Mutating an antibody Fv against the PH domain of inactive phospholipase C-like protein 1

The target was the PH domain of rat inactive phospholipase C-like protein 1. The site lay across several strands and their neighbouring loops, with a few helix residues at its edges.

Target sequence: SFMQAGCELKKVRPNSRIYNRFFTLDTDLQALRWEPSKKDLEKAKLDISAIKEIRLGKNTETFRNNGLADQICEDCAFSILHGENYESLDLVANSADVANIWVSGLRYLVS

Starting Fv: VH: QVQLVQSGAEVKKPGASVKVSCKASGYNSTRHFMHWVRQAPGQGLEWMGYILLSKDYAKYNEKFRGKATMTSDTSASTAYMELSSLRSDDTAVYYCARNNPDDSGLDYWGQGTTVTVSS VL: DIVMTQSPSTLSASVGDRVTITCKASQDILNLLAWYQQKPGKAPKLLISDVSTLQSGVPSRFSGSGSGTEFTLTISSLQPDDFATYFCQQSFSYPLTFGQGTKLEIK

The two are predicted to dock like this:
């Protein structure tokens, strides 16, 4: 599938930091991974079972507190809320169509 | 101590091919993109593409699709770029460079490989 | 493709001068901008990432600023080692693109 083949997404961080990362969905559909990363492979992944919410747009604290947020297209942005503390993984796709593919696909996997 | 060491200069005739290597050391090369950038004599820098050494994945500048083929040997921490059907306007210095995983830009560069195409 | 336009193309200056090089992007690049220094016969050297983040070992007389589509590299007091060609580069969109370069020459 598209998500298993992989896709470049921008990973948004606090303090106006944004990183290009290559995201893939594992073949067994159990986790997302991204590269490159200085971190251990187990730390540069997100288990699908840990996902609490998939949110389209720039509606997270990370997006609100990133100094470049106003310059990011709303329709290209989405966030994955995960874990017990509802931490966010904040992402920007190259187009609205790509963002919608990811959001729809992840919502299906979580359901 | 990060180091990218490229293969030596090449002189080729039109129509030939050449394969340039870039050996990485001093870091985990499977965690980084390896980019290729060319510089024709007296000219600026032109991005050719990258390869992700941990996967069989390369992204090309469309200008060089069909001209350049990027491959890797992950066990040898080495990236390769092959240029086919060489023409005189392929004469350039070809650099490998790794991405900065924390910031923008290409933080370490190989020394460059000069490819000269002449009859 | 995102076009990166540098100005000036050539800059003549003396040791001790304050110099500024400008880079314009054809669209917003979200601070994904780097600056490089290149001396003849050598590979480019990354000076600044993310508009303003100085790389390790780069003298503090180098600084970067800007946002959106317009960015500057400043050398506060030019030294003999600074005569080189400078390139900006965007990492927002593929293909990655460089400015055409600014050659900084001794006056």
């Amino acid at each position: 599938s598209f998500m298993q083949a992989g896709c470049e997404l921008k990973k948004v961080r606090p303090n106006s930091r944004i990183y290009n990362r290559f995201f893939t969905l594992d073949t067994d559909l159990q986790a997302l991974r991204w590269e490159p990363s200085k971190k251990d492979l187990e730390k540069a992944k997100l288990d699908i079972s840990a996902i609490k919410e998939i949110r389209l747009g720039k509606n997270t604290e990370t997006f609100r507190n990133n100094g470049l947020a106003d310059q990011i297209c709303e329709d290209c942005a989405f966030s994955i809320l995960h874990g017990e503390n509802y931490e966010s993984l904040d992402l920007v796709a190259n187009s609205a169509d790509v963002a919608n593919i990811w959001v729809s696909g992840l919502r299906y996997l979580v359901s | 101590q990060v180091q990218l060491v490229q293969s030596g200069a090449e002189v080729k005739k039109p129509g030939a091919s050449v394969k340039v290597s870039c050996k990485a050391s001093g870091y985990n090369s499977t965690r980084h993109f390896m980019h290729w950038v060319r510089q024709a004599p007296g000219q600026g820098l032109e991005w050719m593409g990258y390869i992700l050494l941990s996967k069989d994945y390369a992204k090309y500048n469309e200008k060089f699709r069909g001209k350049a083929t990027m491959t890797s040997d992950t066990s040898a921490s080495t990236a390769y770029m092959e240029l086919s059907s060489l023409r005189s306007d392929d004469t350039a210095v070809y650099y490998c460079a790794r991405n900065n995983p924390d910031d923008s830009g290409l933080d370490y560069w190989g020394q460059g490989t000069t490819v000269t195409v002449s009859s | 493709d995102i076009v990166m336009t540098q100005s000036p193309s050539t800059l003549s200056a003396s040791v001790g001068d304050r110099v500024t090089i400008t880079c314009k992007a054809s669209q917003d690049i979200l601070n994904l901008l780097a600056w490089y220094q290149q001396k003849p016969g050598k590979a480019p050297k990354l000076l600044i990432s993310d508009v303003s983040t100085l790389q390790s070992g780069v003298p503090s007389r180098f600084s970067g600023s800007g946002s959106g589509t317009e960015f500057t590299l400043t050398i506060s007091s030019l030294q003999p080692d600074d005569f080189a060609t400078y390139f900006c580069q965007q990492s927002f969109s593929y293909p990655l693109t460089f400015g055409q370069g600014t050659k900084l020459e001794i006056k």

All structures and binding effects here came from computation, not measurement. Numbering is sequential along each chain. Antibody residues are marked heavy-chain or light-chain, and unmarked residues are the target's.

At the start, heavy-chain CDR-H1 and CDR-H2 covered E8, F22 and the stretch from E35 to L41, while CDR-H3 reached Y19, R21 and K38. The light-chain loops met E8, K10, I18, N20, L68, Q71 and I72. Each step mutated the best design so far, called the parent.

Step 1. The light-chain L30->N variant showed reduced predicted binding to the target. In the parent, this CDR-L1 leucine rested against I18, Q71 and I72. The variant could not be placed reliably, but a polar amide plausibly made a poorer neighbour for two isoleucines. The parent stayed.

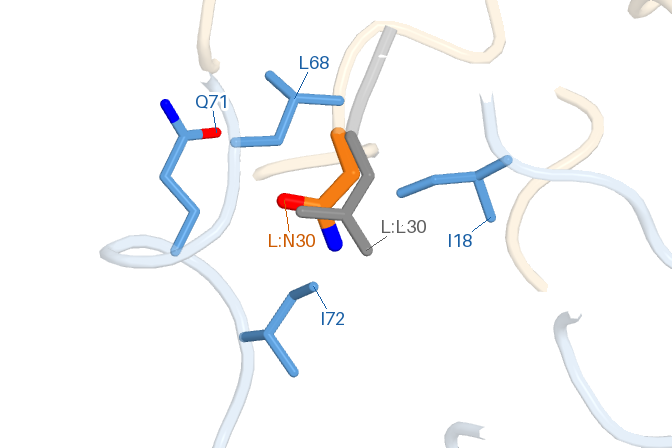
Light-chain L30->N laid onto the parent's pose, with the old side chain gray, the new one orange, and target I18, L68, Q71 and I72 blue. Here and below, any dashes link polar atoms that lie close in one sampled model; the text follows the consensus of the predictions, so the two can differ.

Step 2. What heavy-chain S104->D did to predicted binding, relative to the parent, was improve it greatly. The CDR-H3 serine had made no lasting contact. The aspartate lay against Y19 and N20, hydrogen-bonded to the N20 backbone and formed a salt bridge with R21. Elsewhere, heavy-chain R31 gained a salt bridge with E35. The carboxylate probably suited this spot because it could both accept a hydrogen bond and pair with a positive charge. This variant became the parent.

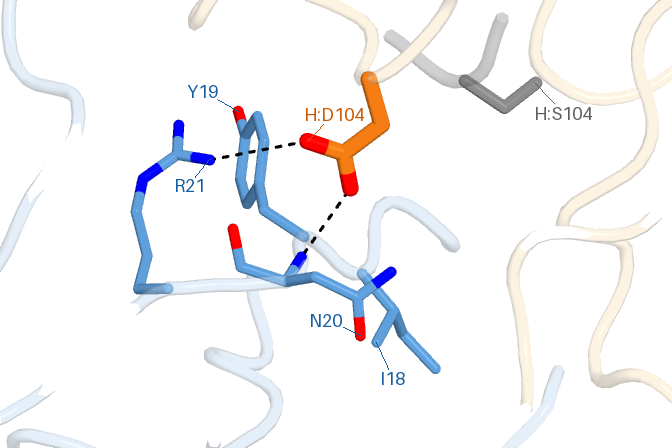
Heavy-chain S104->D with target I18, Y19, N20 and R21.

Step 3. Flagging light-chain L30->Y with light-chain S91->L: predicted to be much looser than the parent. The leucine had packed against I18, Q71 and I72, and the CDR-L3 serine had bonded to N20 through its backbone. No dependable pose emerged. Either larger side chain may have crowded the interface, and neither was kept.

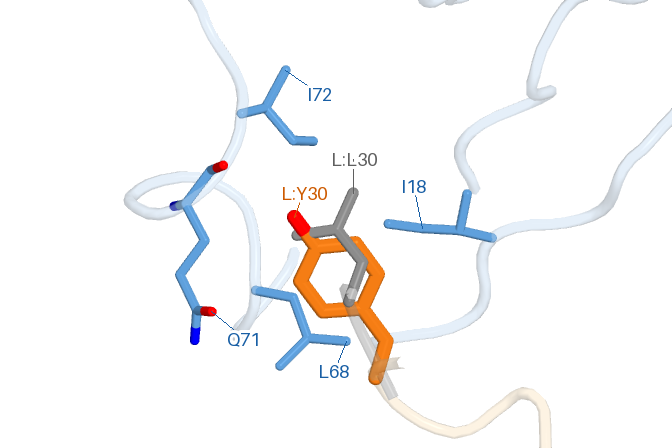
Light-chain L30->Y with target I18, L68, Q71 and I72.

Step 4. With heavy-chain P101->G and light-chain L32->S, predicted affinity for the target increased sharply. The CDR-H3 proline had touched P36 and K38 and made a backbone hydrogen bond to R21, whereas glycine only grazed that area. In CDR-L1, a leucine that by then lay against K10 gave way to a serine bonded to the I18 backbone. Heavy-chain F33, N99 and D103 gained contacts with R21, P36 and Y19, respectively. The smaller residues may have let the loops settle differently, though their contributions could not be separated. Both were carried forward.

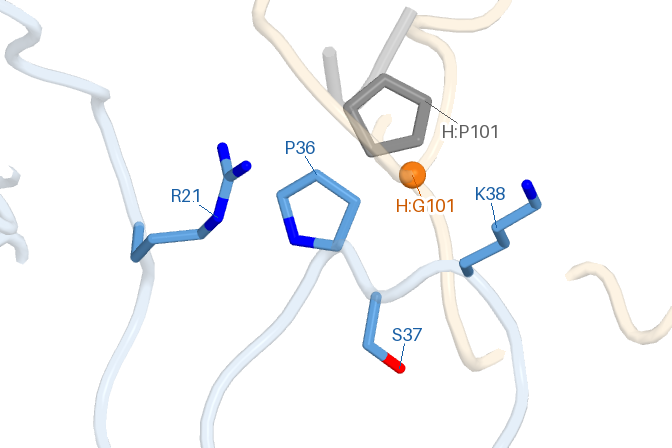
Heavy-chain P101->G with target R21, P36, S37 and K38.

Step 5. The variant with heavy-chain N99->E and D103->N showed greatly reduced predicted binding. These CDR-H3 residues had rested on P36 and Y19, respectively. The mutations moved a negative charge along the loop, but the variant's placement was too uncertain for contacts to explain the loss. Both were dropped.

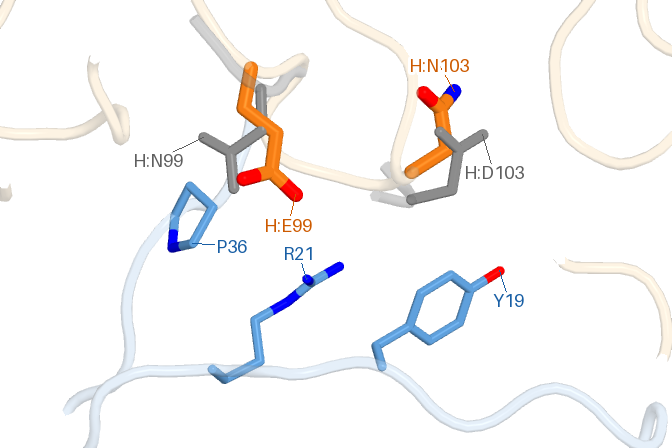
Heavy-chain D103->N and N99->E with target Y19, R21 and P36.

Step 6. What light-chain Y94->H did to modelled binding was reduce it. The CDR-L3 tyrosine lay against N20 in this parent, while histidine hydrogen-bonded to E8. Heavy-chain Y57 lost its hydrogen bond to E8, and heavy-chain K59 lost its salt bridge there. The new bond seemed to displace better partners, and added contacts between light-chain N31 and S16 did not compensate. The parent was retained.

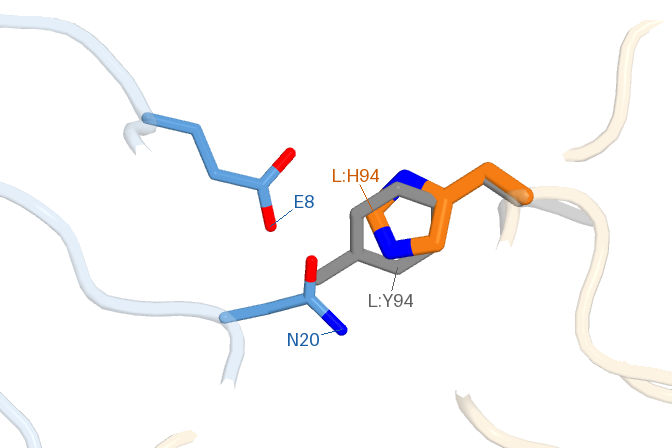
Light-chain Y94->H with target E8 and N20.

Step 7. Flagging heavy-chain N100->D with heavy-chain G101->E: expected to be looser than the parent. The asparagine had brushed P36, and the aspartate found no stable partner. The glutamate, like the glycine, only skimmed the target, forming no salt bridge with nearby R21, K38 or K39. Heavy-chain D102 also lost its packing against K38. Extra negative charge in CDR-H3 apparently needed the right geometry to be useful. Neither mutation was kept.

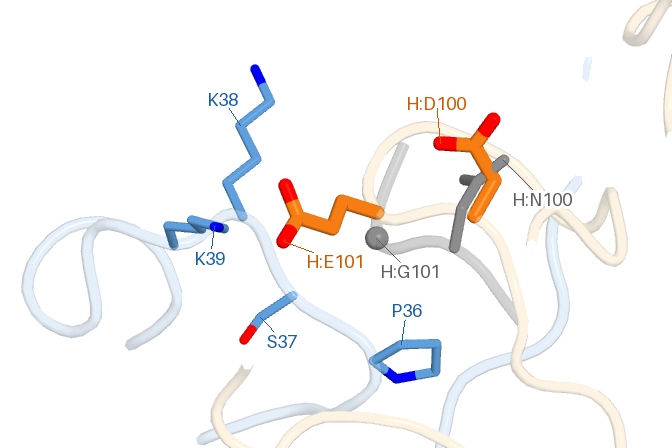
Heavy-chain G101->E and N100->D with target P36, S37, K38 and K39.

Step 8. With heavy-chain D104->I and light-chain N31->L, computed affinity decreased steeply. The aspartate had engaged Y19, N20 and R21, and the CDR-L1 asparagine had bonded to the N15 backbone. The variant had no trustworthy pose. Hydrocarbon side chains could not supply those polar bonds, but this step alone did not show which loss mattered. The parent stayed.

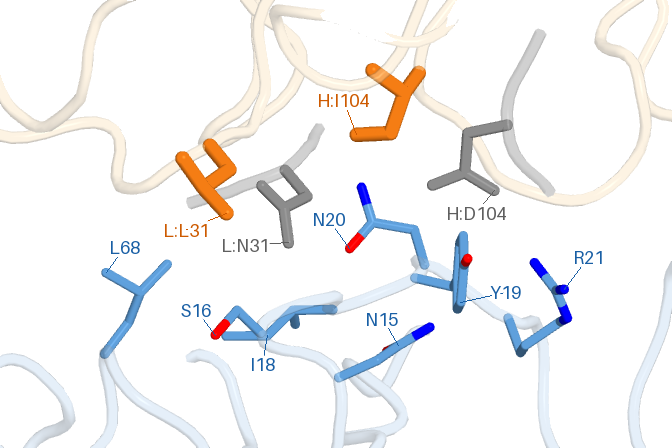
Heavy-chain D104->I and light-chain N31->L with target N15, S16, I18, Y19, N20, R21 and L68.

Step 9. The variant with heavy-chain Y50->R and light-chain Y94->Q showed much weaker predicted binding. In CDR-H2, arginine replaced a hydrogen bond to E8 with a salt bridge. The glutamine also bonded to E8, giving up the tyrosine's contact with N20. Meanwhile heavy-chain F33 lost R21 and E35 while gaining E8, and heavy-chain R31 lost its backbone bond with S37. Gathering partners around E8 may have disturbed the neighbouring fit. Both mutations were discarded.

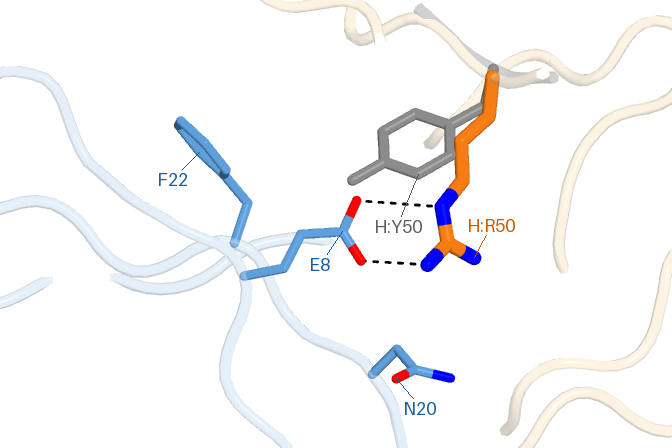
Heavy-chain Y50->R with target E8, N20 and F22.

Step 10. What light-chain S91->D did to predicted binding was reduce it severely. The serine had bonded to N20 through its backbone, and the variant could not be positioned with confidence. Since leucine here had also been part of a poor variant, limited room was a plausible reading. Serine was kept.

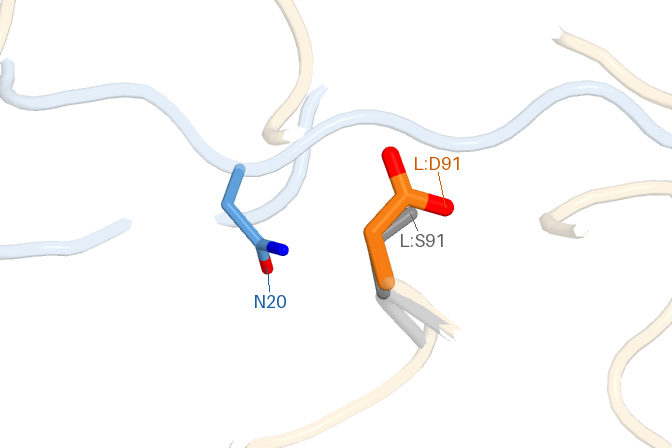
Light-chain S91->D laid onto the parent's pose, with target N20.

Step 11. Flagging heavy-chain D104->V: modelled as far looser than the parent. No reliable pose was obtained, but valine could reproduce neither the aspartate's hydrogen bonds to N20 nor its salt bridge with R21. This single mutation supported the inference that the carboxylate anchored CDR-H3. The parent was unchanged.

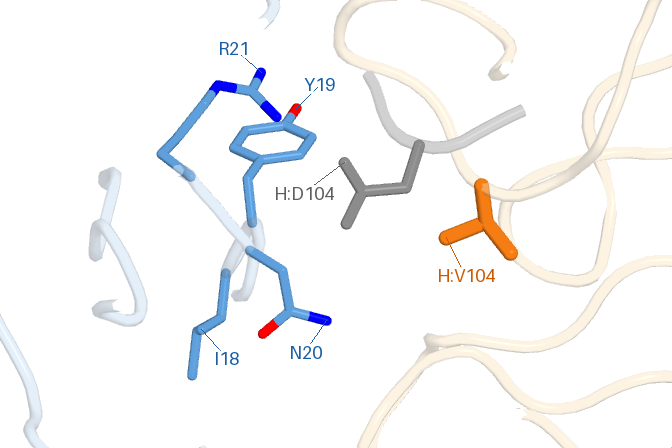
Heavy-chain D104->V with target I18, Y19, N20 and R21.

Step 12. With heavy-chain D103->S and light-chain S32->V, predicted affinity decreased greatly. The new CDR-H3 serine still lay against Y19, though without the charge. Valine lost the hydrogen bond to the I18 backbone and scarcely reached that residue, and light-chain N31 lost its bond to N15. A weakened CDR-L1 hold on the target backbone was one possible cause, and the missing charge another. Neither mutation went forward.

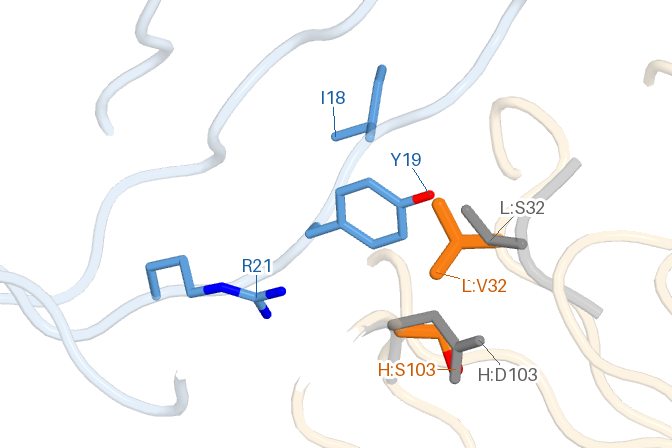
Heavy-chain D103->S and light-chain S32->V with target I18, Y19 and R21.

Step 13. The heavy-chain K55->H variant showed essentially unchanged predicted binding. This CDR-H2 position exchanged a contact with T24 for one with F22, and light-chain L30 and N31 picked up contacts with S16. The lysine had formed no salt bridge, so the swap probably traded one modest contact for another. The parent stayed.

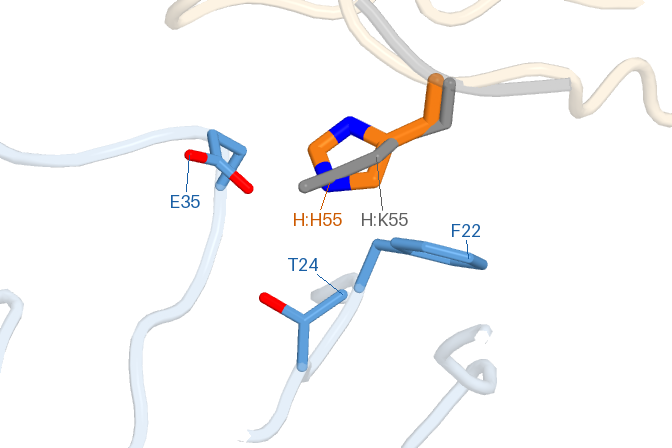
Heavy-chain K55->H with target F22, T24 and E35.

Step 14. What light-chain N31->L alone did to computed binding was essentially nothing. A hydrogen bond to the N15 backbone gave way to packing against S16, apparently an even exchange. This pointed to heavy-chain D104->I as the main cause of the loss in step 8. The leucine was not adopted.

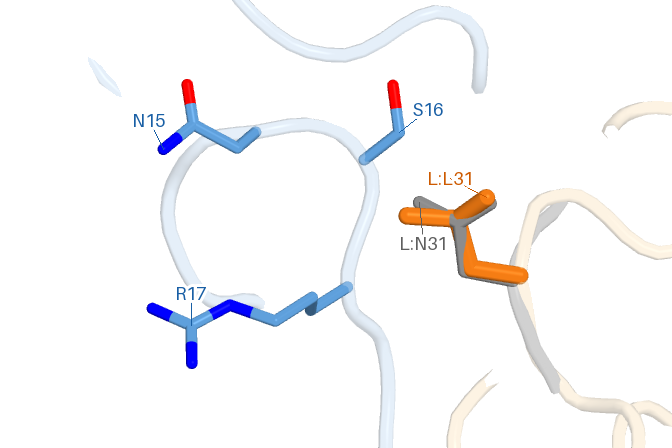
Light-chain N31->L with target N15, S16 and R17.

Step 15. Flagging heavy-chain R31->H: probably indistinguishable from the parent in predicted binding. The CDR-H1 arginine had a salt bridge with E35, hydrogen bonds with S37 and a contact with L41. Histidine kept L41 and hydrogen-bonded to E35, as heavy-chain S54 now did too. These neutral bonds may have made up for those lost. Arginine was retained.

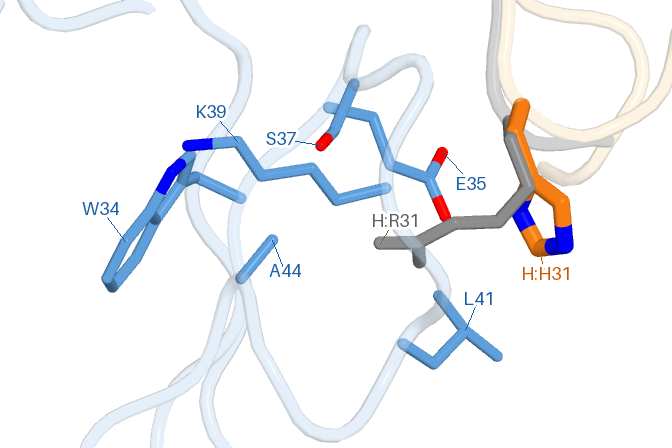
Heavy-chain R31->H with target W34, E35, S37, K39, L41 and A44.

Step 16. With heavy-chain D104->S and light-chain S32->I, modelled affinity decreased sharply. The restored serine held none of the aspartate's contacts with Y19, N20 or R21. Isoleucine touched I18 without bonding to its backbone. Heavy-chain D102 switched its salt bridge from K38 to R21, as if filling the vacancy at the cost of its own site. Both mutations removed polar bonds, so either could have contributed, and both were dropped.

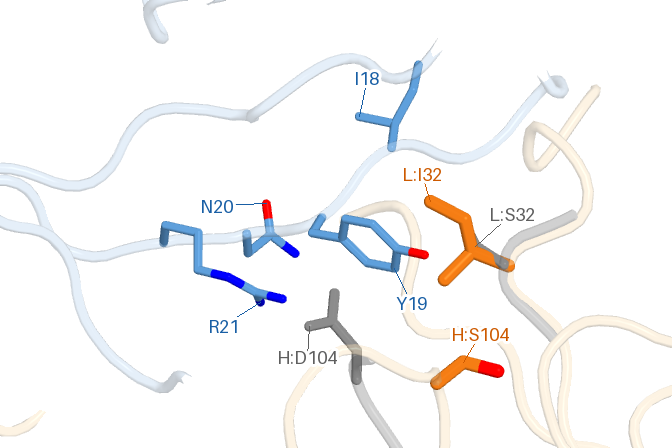
Heavy-chain D104->S and light-chain S32->I with target I18, Y19, N20 and R21.

Step 17. The variant with heavy-chain Y50->G and light-chain D28->S showed greatly reduced predicted binding. Glycine lost the tyrosine's hydrogen bond to E8, while the CDR-L1 serine kept the aspartate's bond to Q71 but not its packing. Heavy-chain F33 again lost R21 and E35, as in step 9. The tyrosine ring may have supported that phenylalanine, although it was never mutated alone. The parent stayed.

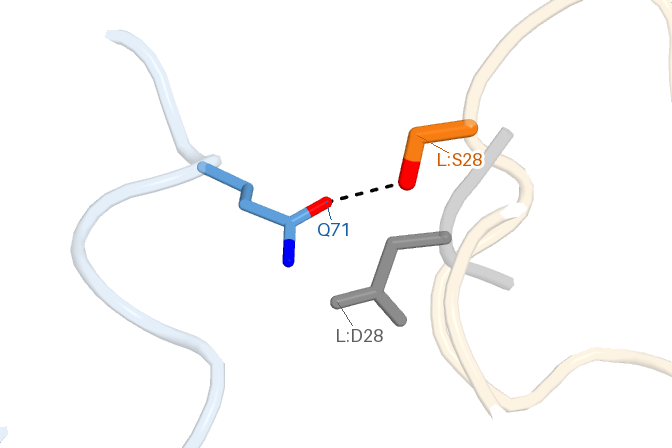
Light-chain D28->S with target Q71.

The best design overall came from step 4 and carried heavy-chain P101->G, heavy-chain S104->D and light-chain L32->S. It was predicted to bind far better than the start, with a confidently modelled interface.

Final Fv: VH: QVQLVQSGAEVKKPGASVKVSCKASGYNSTRHFMHWVRQAPGQGLEWMGYILLSKDYAKYNEKFRGKATMTSDTSASTAYMELSSLRSDDTAVYYCARNNGDDDGLDYWGQGTTVTVSS VL: DIVMTQSPSTLSASVGDRVTITCKASQDILNSLAWYQQKPGKAPKLLISDVSTLQSGVPSRFSGSGSGTEFTLTISSLQPDDFATYFCQQSFSYPLTFGQGTKLEIK

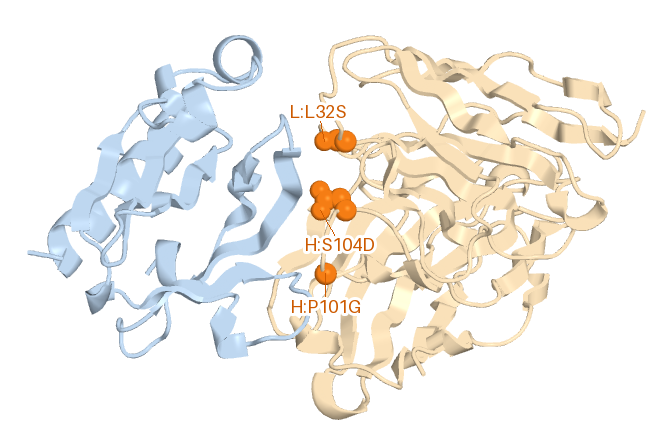
The final complex, with the target pale blue, the antibody pale orange and the side chains that differ from the start as orange spheres.

The predictions favored short polar side chains matched to the target strand from I18 to R21. The clearest was aspartate at heavy-chain 104, bonding to N20 and pairing with R21. Glycine at heavy-chain 101 and serine at light-chain 32, which reached the I18 backbone, were favored as a pair. Around them, the preferred design kept a hydrophobic leucine at light-chain 30, a small serine at light-chain 91, and tyrosines at light-chain 94 and heavy-chain 50. Heavy-chain F33 packed between R21, F22, E35 and P36, and salt bridges joined heavy-chain K59 to E8, heavy-chain D102 to K38 and light-chain D50 to R17, though these antibody residues were never varied. Heavy-chain 31 and 55 tolerated histidine, and light-chain 31 tolerated leucine.

The predictions argued against removing the heavy-chain 104 carboxylate, enlarging light-chain 91, or adding partners for E8 at the expense of existing contacts. On the weaker evidence of paired mutations, they also disfavored hydrophobic residues at light-chain 32 and extra CDR-H3 acids that found no partner.